# Designing a minibinder against a TrmB-domain protein

The target was the transcription regulator TrmB N-terminal domain-containing protein from Thermoplasmata.

Target sequence: MFTWIFGENPFVKVLDFMTDHLDYDYSVSDIAEYSEVSRPSVYRVLPALLEKGIIAKTREVGNSTMYKLDTGNSVVRQMLKFDFELSRLIAESEKVPQATVQKTSAKKNARPQTRHSGVATFS

Starting minibinder: DDIIVIIVILFARRAMRVLRRLALSHNYRRRRARHRREHHRRHEDEDEESERLISLLARIVERIQEQIRILIEIIA

Modelled complex:
Amino acid sequence: MFTWIFGENPFVKVLDFMTDHLDYDYSVSDIAEYSEVSRPSVYRVLPALLEKGIIAKTREVGNSTMYKLDTGNSVVRQMLKFDFELSRLIAESEKVPQATVQKTSAKKNARPQTRHSGVATFS
Amino acid sequence: DDIIVIIVILFARRAMRVLRRLALSHNYRRRRARHRREHHRRHEDEDEESERLISLLARIVERIQEQIRILIEIIA
């Protein structure tokens, strides 16, 4: 009941986005756009997440710093374990094969046109 | 400390998203069965599926409570 009332917490929105997109890193502008959070709010959120080790800087691409969930962090591992356990409970409860649902966890458009990771591209 | 609250809210948000998807899928199958001759076979399949969904909800709530407890131990 309380959780659906808070609605607009920028910390939750940013983490929700990043948990859905583990395989990529993102700039502040990317995070703001896809989390639907203002850039000033992202700038306020990121330092706390960095301090707790929940996200980490990955690269500098041009003038942009890129960020990603730090999967080595104990809190992050519990977040991912929770999602995995949810998926397992759903699979146990349903008879319909939904294996592709997890593969399409990039249910939002895959890497959008916002930016290119310098890690895996020839750009 | 604030981070614990944020993570708890995140867990609830993600669990509710899943439950909403399951509820929509259940309602879709029920409506489709009513439009097909399968509805005329029996209502007990629908009752069994509803019981599974309720049991799944209870298990998800238990998992959330357990994960909150673990998270508090890790951070504290």
């Amino acid at each position: 009941m309380f959780t659906w009332i808070f609605g607009e917490n920028p910390f939750v929105k940013v983490l929700d986005f990043m948990t859905d997109h583990l395989d990529y890193d993102y700039s502040v502008s990317d995070i703001a756009e896809y989390s639907e959070v203002s850039r000033p709010s992202v700038y306020r959120v990121l330092p706390a997440l960095l301090e707790k080790g929940i996200i980490a800087k990955t690269r500098e691409v041009g003038n942009s710093t890129m960020y990603k969930l730090d999967t080595g962090n104990s809190v992050v591992r519990q977040m991912l374990k929770f999602d995995f356990e949810l998926s397992r409970l759903i699979a146990e409860s349903e008879k319909v094969p939904q294996a592709t649902v997890q593969k399409t966890s990039a249910k939002k458009n895959a890497r959008p046109q916002t930016r290119h990771s310098g890690v895996a591209t020839f750009s | 400390d604030d981070i614990i609250v944020i993570i708890v809210i995140l867990f609830a948000r993600r669990a509710m998203r899943v439950l909403r998807r399951l509820a929509l899928s259940h309602n879709y199958r029920r409506r489709r069965a009513r439009h097909r001759r399968e509805h005329h076979r029996r209502h007990e399949d629908e009752d069994e599926e509803s019981e599974r969904l309720i049991s799944l909800l209870a298990r998800i709530v238990e998992r959330i409570q357990e994960q909150i407890r673990i998270l508090i131990e890790i951070i504290a």

Every structure and effect on binding below is a model's prediction, not a measurement.

## Trial 1: L10F/R14K/R63E

On the binder's first helix, Leu10 touched target Leu15 and Asp16, while Arg14 formed salt bridges with target Asp16, Asp20 and Asp83. Arg63, on the second helix, grazed target Glu85. By the model's reckoning, the variant was a weaker binder than the starting baseline. It had no reliable pose. Lysine may not reproduce arginine's spread of hydrogen bonds, but the substitutions could not be separated.

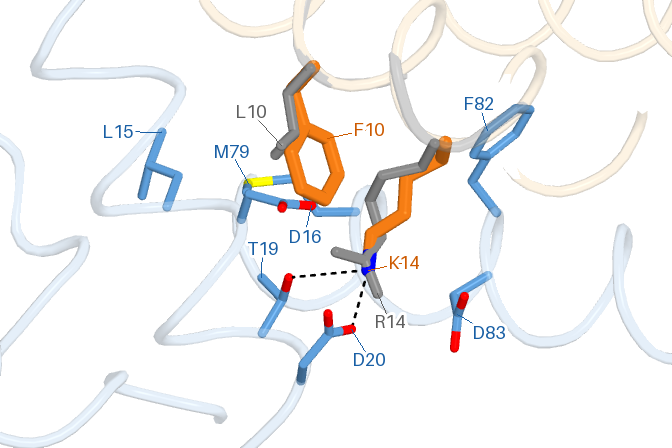
R14K and L10F near target Leu15, Asp16, Asp20 and Asp83, with old side chains gray, new ones orange and target residues blue. Dashes in these pictures mark polar contacts in a single prediction; the description keeps to bonds found in a majority of the models.

## Trial 2: I9E

Binder Ile9, on the first helix, lay against target Phe6 and Val12. I9E gave what was predicted to be a better binder and became the baseline. Glutamate kept both neighbors, while binder Leu10 gained target Val12 and binder Leu71 gained target Gln78. The contacts at position 9 itself did not explain the improvement.

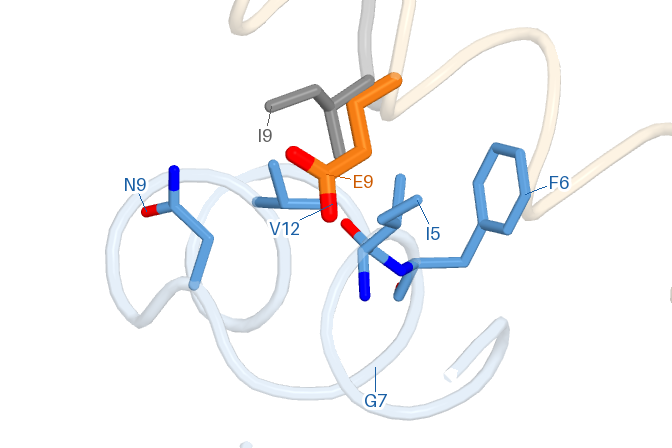
I9E beside target Phe6 and Val12.

## Trial 3: F11E/R29M/L71M

Binder Phe11 rested on target Met79 and Phe82, and Leu71, on the second helix, on target Val75 and Gln78. Binder Arg29 had no steady partner. With these substitutions, the binder was predicted to bind far less tightly. No dependable pose emerged, plausibly because a carboxylate had replaced a ring on a hydrophobic patch.

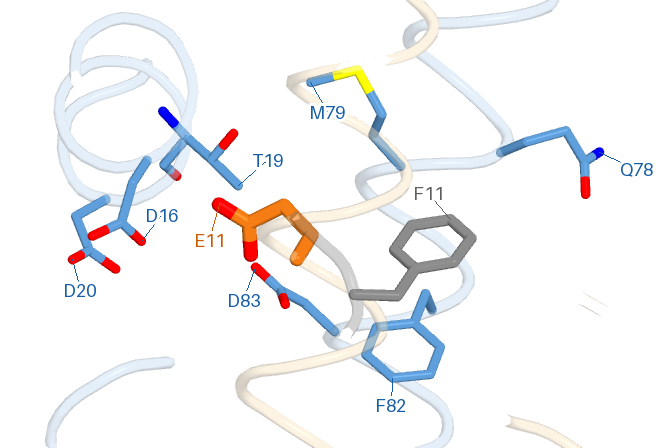
F11E, laid onto the earlier design's pose, near target Met79 and Phe82.

## Trial 4: R13L

Binder Arg13, on the first helix, paired with target Asp16. The model rated R13L as good a binder as the baseline, which stayed. Leucine touched target Phe6 and Asp16, perhaps compensating for the lost salt bridge and for binder Arg17 letting go of target Asp20.

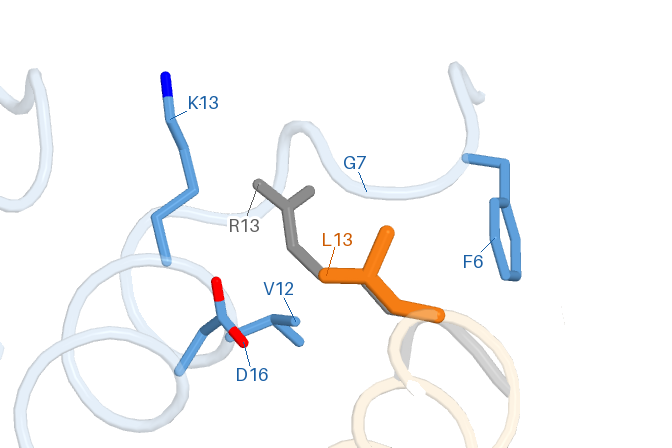
R13L near target Phe6 and Asp16.

## Trial 5: E9I/A12G/R17F

On the first helix, binder Glu9 touched target Phe6 and Val12, Ala12 had no lasting contact, and Arg17 bridged target Asp16 and Asp20. The variant was likely a far poorer binder according to the model, which could not place it confidently. Undoing I9E, losing Arg17's charge and loosening the helix with glycine could each have contributed.

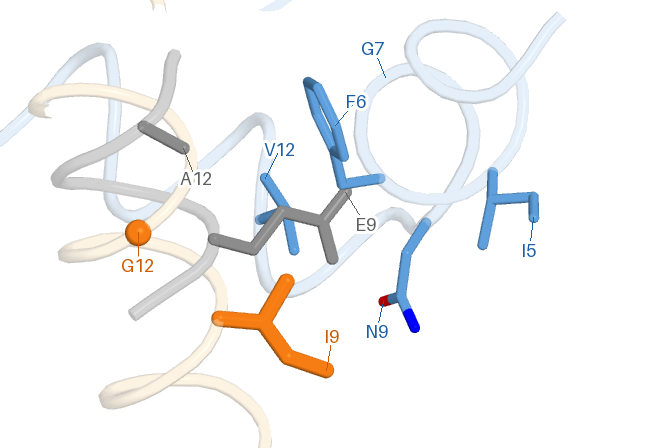
E9I and A12G with target Phe6 and Val12.

## Trial 6: R13N/I64Y/I74H

Binder Arg13 paired with target Asp16. On the second helix, Ile64 touched target Phe82, and Ile74 touched target Ser74 and Gln78. With these substitutions, the binder was expected to hold less tightly. Tyr64 spread across target Gln78, Lys81, Phe82 and Glu85, but Asn13 only brushed target Val12 and His74 disengaged. The pose shifted, possibly to accommodate the bulky tyrosine.

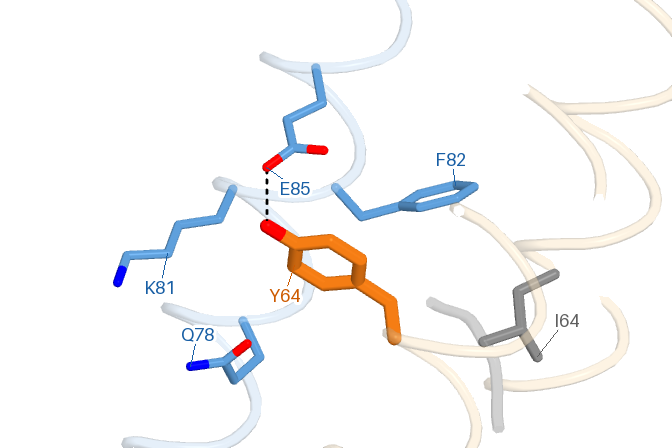
I64Y near target Gln78, Lys81, Phe82 and Glu85, with the old binder laid onto the new pose.

## Trial 7: R14S

Besides its salt bridges to target Asp16, Asp20 and Asp83, binder Arg14 hydrogen-bonded to the Asp16 backbone and leaned on target Thr19. By the model's reckoning, R14S was a far weaker binder. This substitution alone left no trustworthy pose, suggesting that Arg14 anchored the complex: serine has neither the reach nor the charge for that acidic cluster.

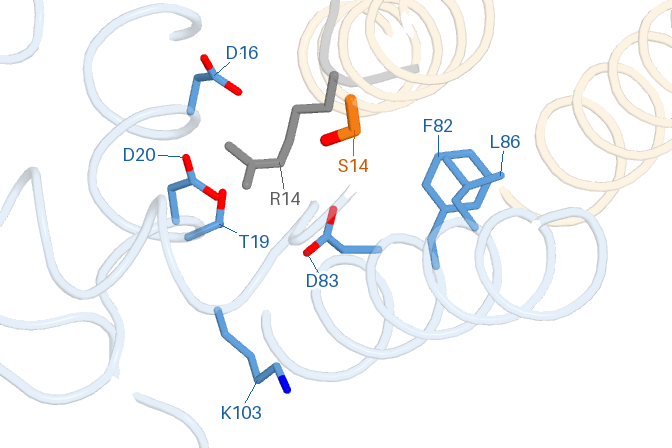
R14S facing target Asp16, Thr19, Asp20 and Asp83.

## Trial 8: L10V/R21L/I60L

Binder Leu10 sat among target Val12, Leu15, Asp16 and Met79, Arg21 was unengaged, and Ile60, on the second helix, touched target Leu86. The predicted result was a much poorer binder. Leu60 added target Leu89 and Leu21 stayed free, but Val10 lost target Asp16. Valine, short and a poor helix former, may have underfilled the site.

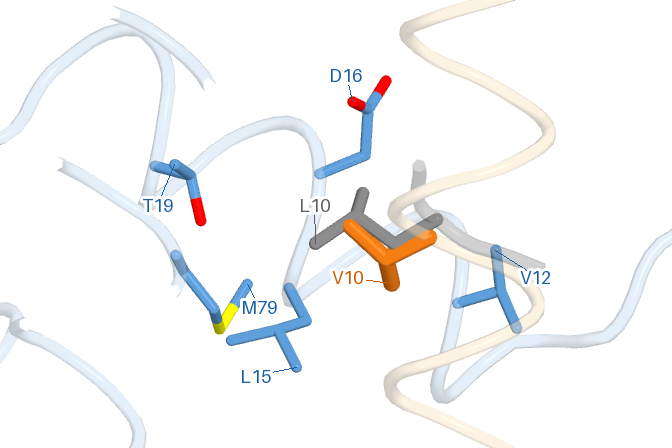
L10V among target Val12, Leu15, Asp16 and Met79.

## Trial 9: E9V/R14L/R21F

Binder Glu9 lay on target Phe6 and Val12, Arg14 held the target's acidic cluster, and Arg21 had no regular partner. As modelled, the variant appeared to bind far less tightly and had no credible pose. Given trial 7, losing Arg14 was probably enough.

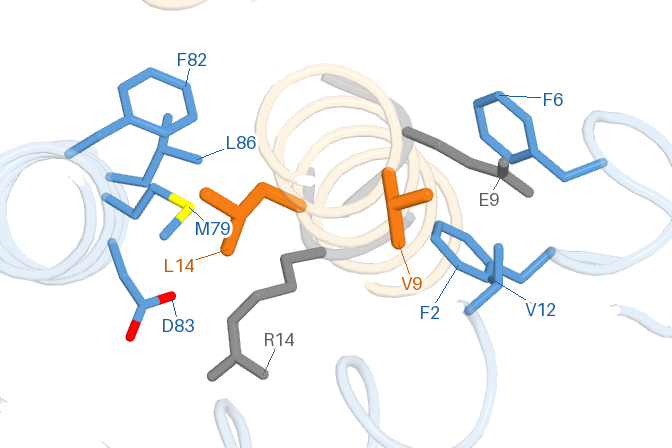
R14L and E9V with target Phe6, Val12 and Asp83.

## Trial 10: I7L/L10F/V18A

Along the first helix, binder Ile7 touched target Val75 and Met79, Leu10 touched target Val12, Leu15, Asp16 and Met79, and Val18 touched target Ile90. The model judged this variant a stronger binder, and it became the baseline. Leu7 kept its partners, Phe10 traded target Val12 for Thr19, and Ala18 met target Leu86. The ring may have filled its site better, though leucine and alanine also favor helices. Trial 1's loss now looked more attributable to R14K or R63E than to L10F.

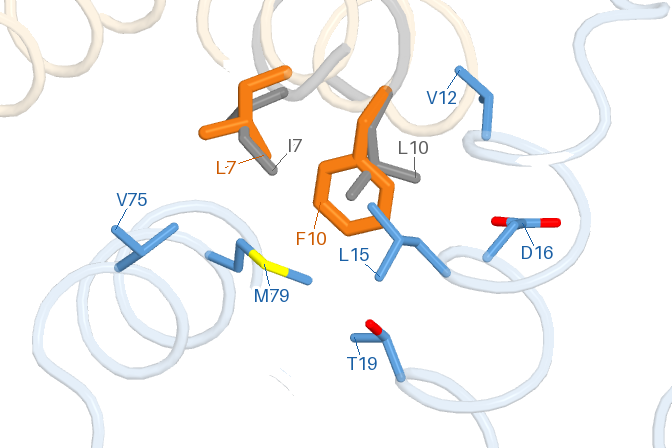
L10F and I7L against target Leu15, Thr19, Val75 and Met79.

## Trial 11: I60V/I70N/I75L

On the second helix, binder Ile60 touched target Leu86, Ile70 touched target Gln78, and Ile75 had no steady contact. The variant was expected to be a poorer binder than the baseline. Val60 kept its partner and Leu75 reached target Val75, but Asn70 barely met target Gln78. Thinner packing along this helix was a possible cause.

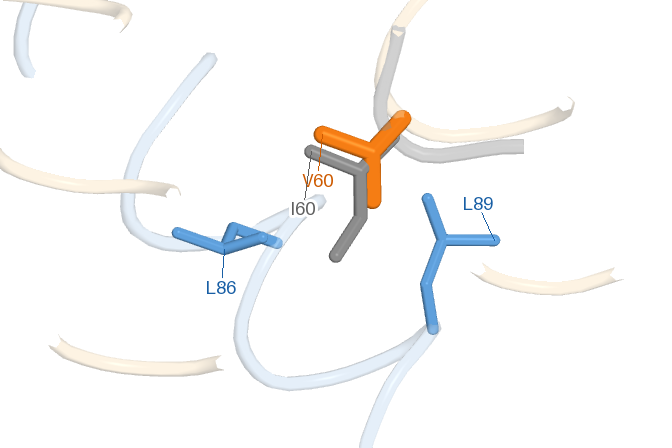
I60V beside target Leu86 and Leu89.

## Trial 12: F11L

Binder Phe11 now rested on target Phe82 alone. With F11L, the binder was predicted to bind less tightly. Leucine still touched that ring, but binder Leu56, Arg59 and Arg63 lost target Ile90, Leu89 and Phe82, respectively. The aromatic pairing may have helped seat the second helix.

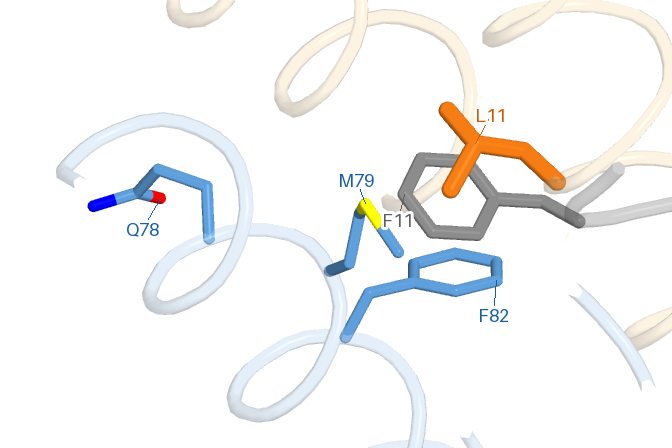
F11L beside target Phe82.

## Trial 13: F11L/R17Q/L71I

Binder Phe11 touched target Phe82, Arg17 bridged target Asp16 and Asp20, and Leu71 lay on target Val75 and Gln78. By the model's reckoning, the variant was far weaker. Leu11 kept its partner, Gln17 managed only a hydrogen bond to target Asp16, and Ile71 skimmed target Gln78. The drop exceeded that of F11L alone, plausibly because Arg17's charge was gone.

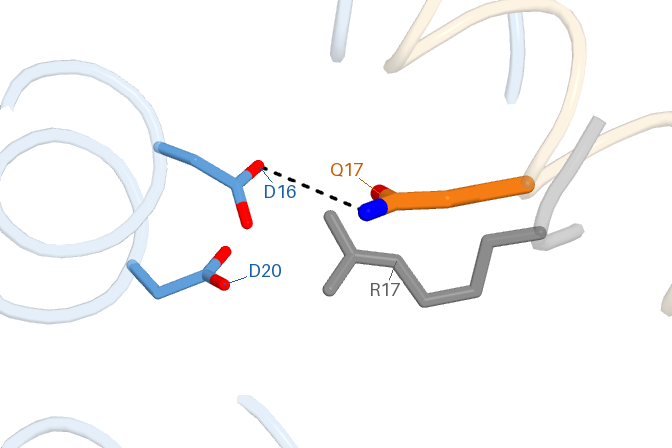
R17Q facing target Asp16 and Asp20.

## Trial 14: L7M/F10W/R17L

Binder Leu7 touched target Val75 and Met79, Phe10 touched target Leu15, Asp16, Thr19 and Met79, and Arg17 held its salt bridges. The prediction was for a far poorer binder. Met7 kept the same neighbors, Trp10 exchanged target Asp16 for Val12 and Asp83, and Leu17 scarcely reached target Asp16. Lost charge pairing was again suspect, though tryptophan might also have been too large.

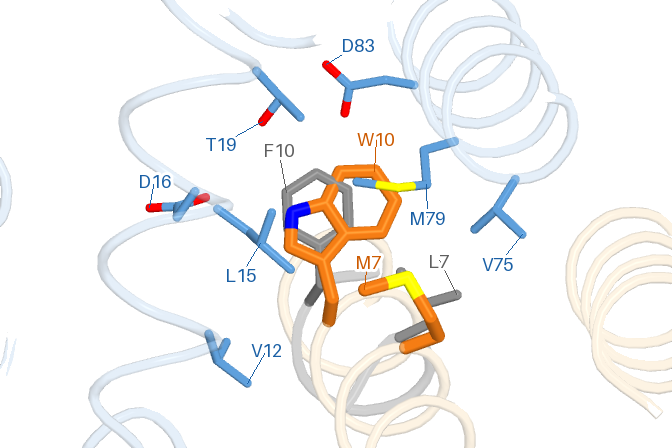
F10W and L7M near target Val12, Leu15, Val75, Met79 and Asp83.

## Trial 15: I3P/F11W/R52L

Binder Ile3, near the first helix's start, touched target Lys52 and Ile54. Binder Phe11 met target Phe82, and Arg52 grazed target Ser93. With these substitutions, the binder was computed to bind much less tightly, and its placement was uncertain. Proline could have disturbed the helix, or tryptophan crowded target Phe82.

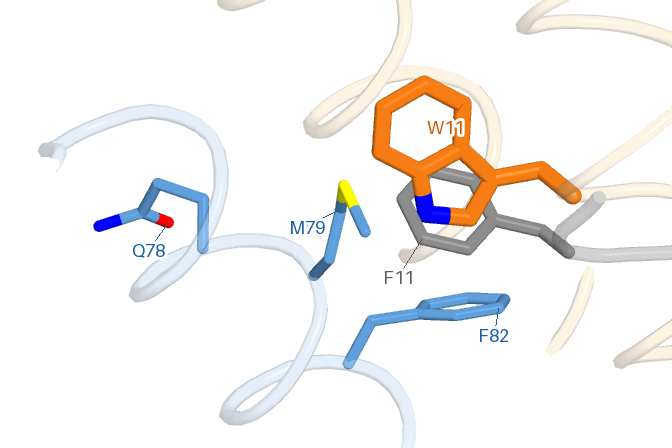
F11W near target Gln78, Met79 and Phe82.

## Trial 16: R29Q/E38H/Q67A

Binder Arg29 and Glu38, on the first helix, had no steady contacts. Gln67, on the second, hydrogen-bonded to target Gln78 and touched target Phe82. The model rated the variant a stronger binder, making it the baseline. Gln29 and His38 stayed unengaged, and Ala67 only brushed target Gln78. The contacts did not explain the gain, but those hydrogen bonds seemed dispensable.

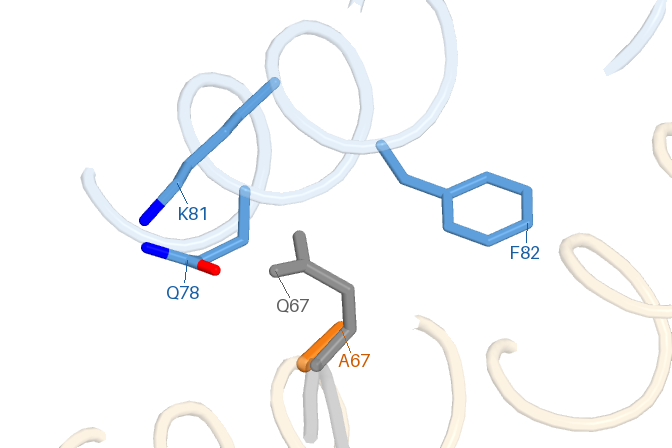
Q67A near target Gln78 and Phe82.

## Trial 17: D47A/R59Q/I70N

On the second helix, binder Asp47 was unengaged, Arg59 touched target Leu89 and paired with target Glu92, and Ile70 lay on target Gln78. The variant was predicted to be on par with the baseline, which stayed. Gln59 kept the packing without the salt bridge, while Asn70 hydrogen-bonded to target Gln78, perhaps offsetting that loss.

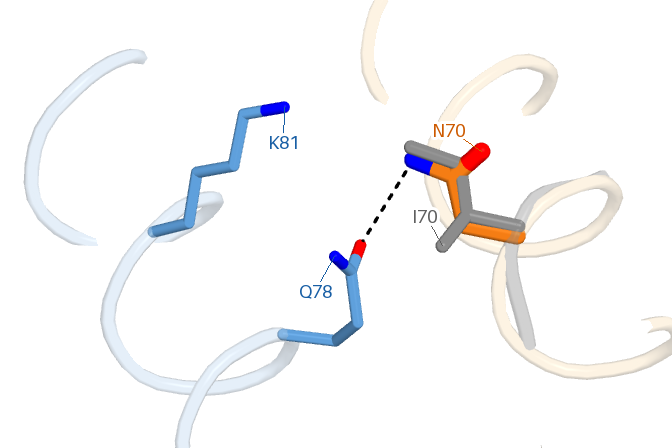
I70N beside target Gln78 and Lys81.

## Trial 18: A12Q/R52K/L71I

Binder Ala12 had no steady partner, Arg52 grazed target Ser93, and Leu71 touched target Val75 and Gln78. As modelled, the variant appeared to bind just as tightly, leaving the baseline unchanged. Gln12 and Lys52 made no lasting contacts, and Ile71 kept both neighbors. That tolerance pointed further toward R17Q in trial 13.

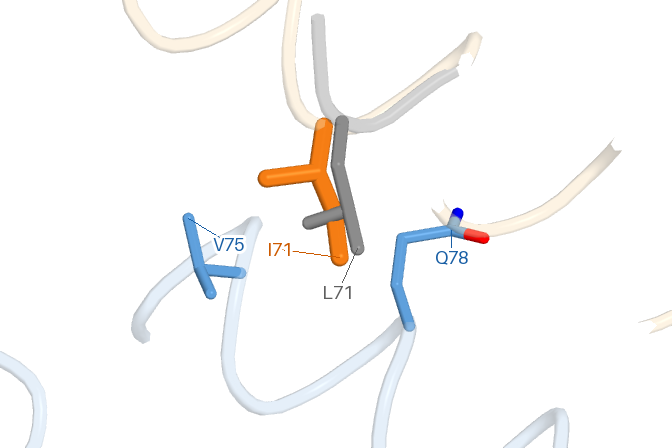
L71I against target Val75 and Gln78.

## Trial 19: I3M/L7V/R17I

Binder Ile3 touched target Lys52 and Ile54, Leu7 touched target Val75 and Met79, and Arg17 bridged target Asp16 and Asp20. By the model's reckoning, the variant was a far weaker binder. Met3 kept its partners, Val7 lost target Val75, and Ile17 barely reached target Asp16. Lost salt bridges and thinner packing probably both counted.

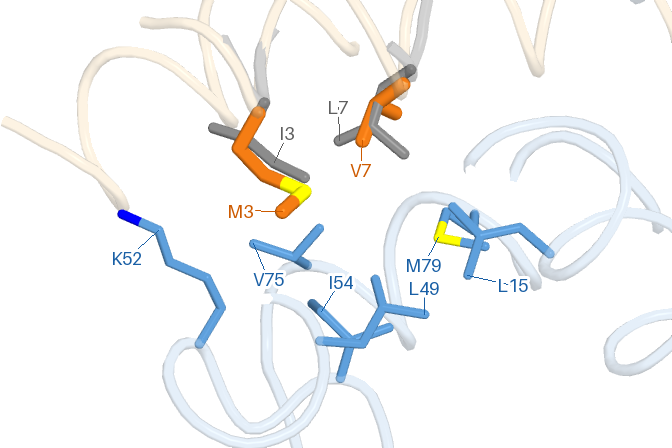
I3M and L7V near target Lys52, Ile54, Val75 and Met79.

## The final design

The best design came from trial 16 and carried I7L/I9E/L10F/V18A/R29Q/E38H/Q67A. It was predicted to bind far better than the start, with a confidently modelled interface.

Final sequence: DDIIVILVEFFARRAMRALRRLALSHNYQRRRARHRRHHHRRHEDEDEESERLISLLARIVERIQEAIRILIEIIA

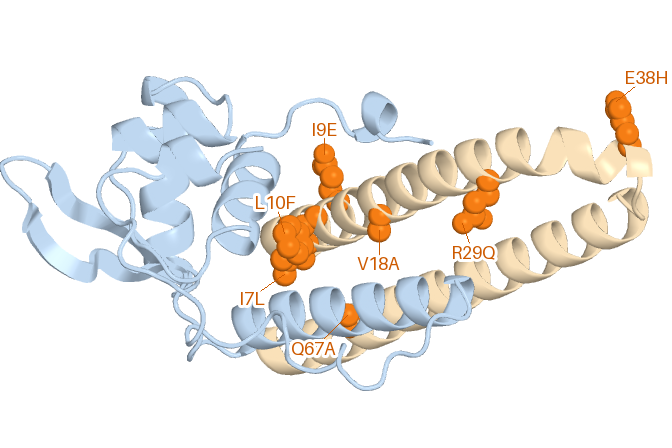
The whole final complex, with the target pale blue, the binder pale orange and side chains that differ from the start as orange spheres.

## What this target wants

The predictions favor arginine at binder position 14, facing target Asp16, Asp20 and Asp83, and at 17, facing the first two. Every variant replacing either fared worse, even with lysine at 14, although only R14S was tested alone. The salt bridges of binder Arg13 and Arg59 looked negotiable.

Beside those charges, the predictions favor hydrophobic packing: binder Phe11 against target Phe82, Phe10 against target Leu15, Thr19 and Met79, and Leu7 against target Val75 and Met79. On the second helix, binder Leu56, Ile60, Ile64 and leucine or isoleucine at 71 covered the target helix running from Val75 to Ile90. Glutamate was preferred to isoleucine at binder position 9, and alanine sufficed at 18 and 67.

The model argues against removing Arg14 or Arg17, or swapping Phe11 for leucine. More tentatively, since they came in combinations, it disfavors valine at binder positions 7 and 10, tryptophan at 10 or 11, an acid at 11 and tyrosine at 64.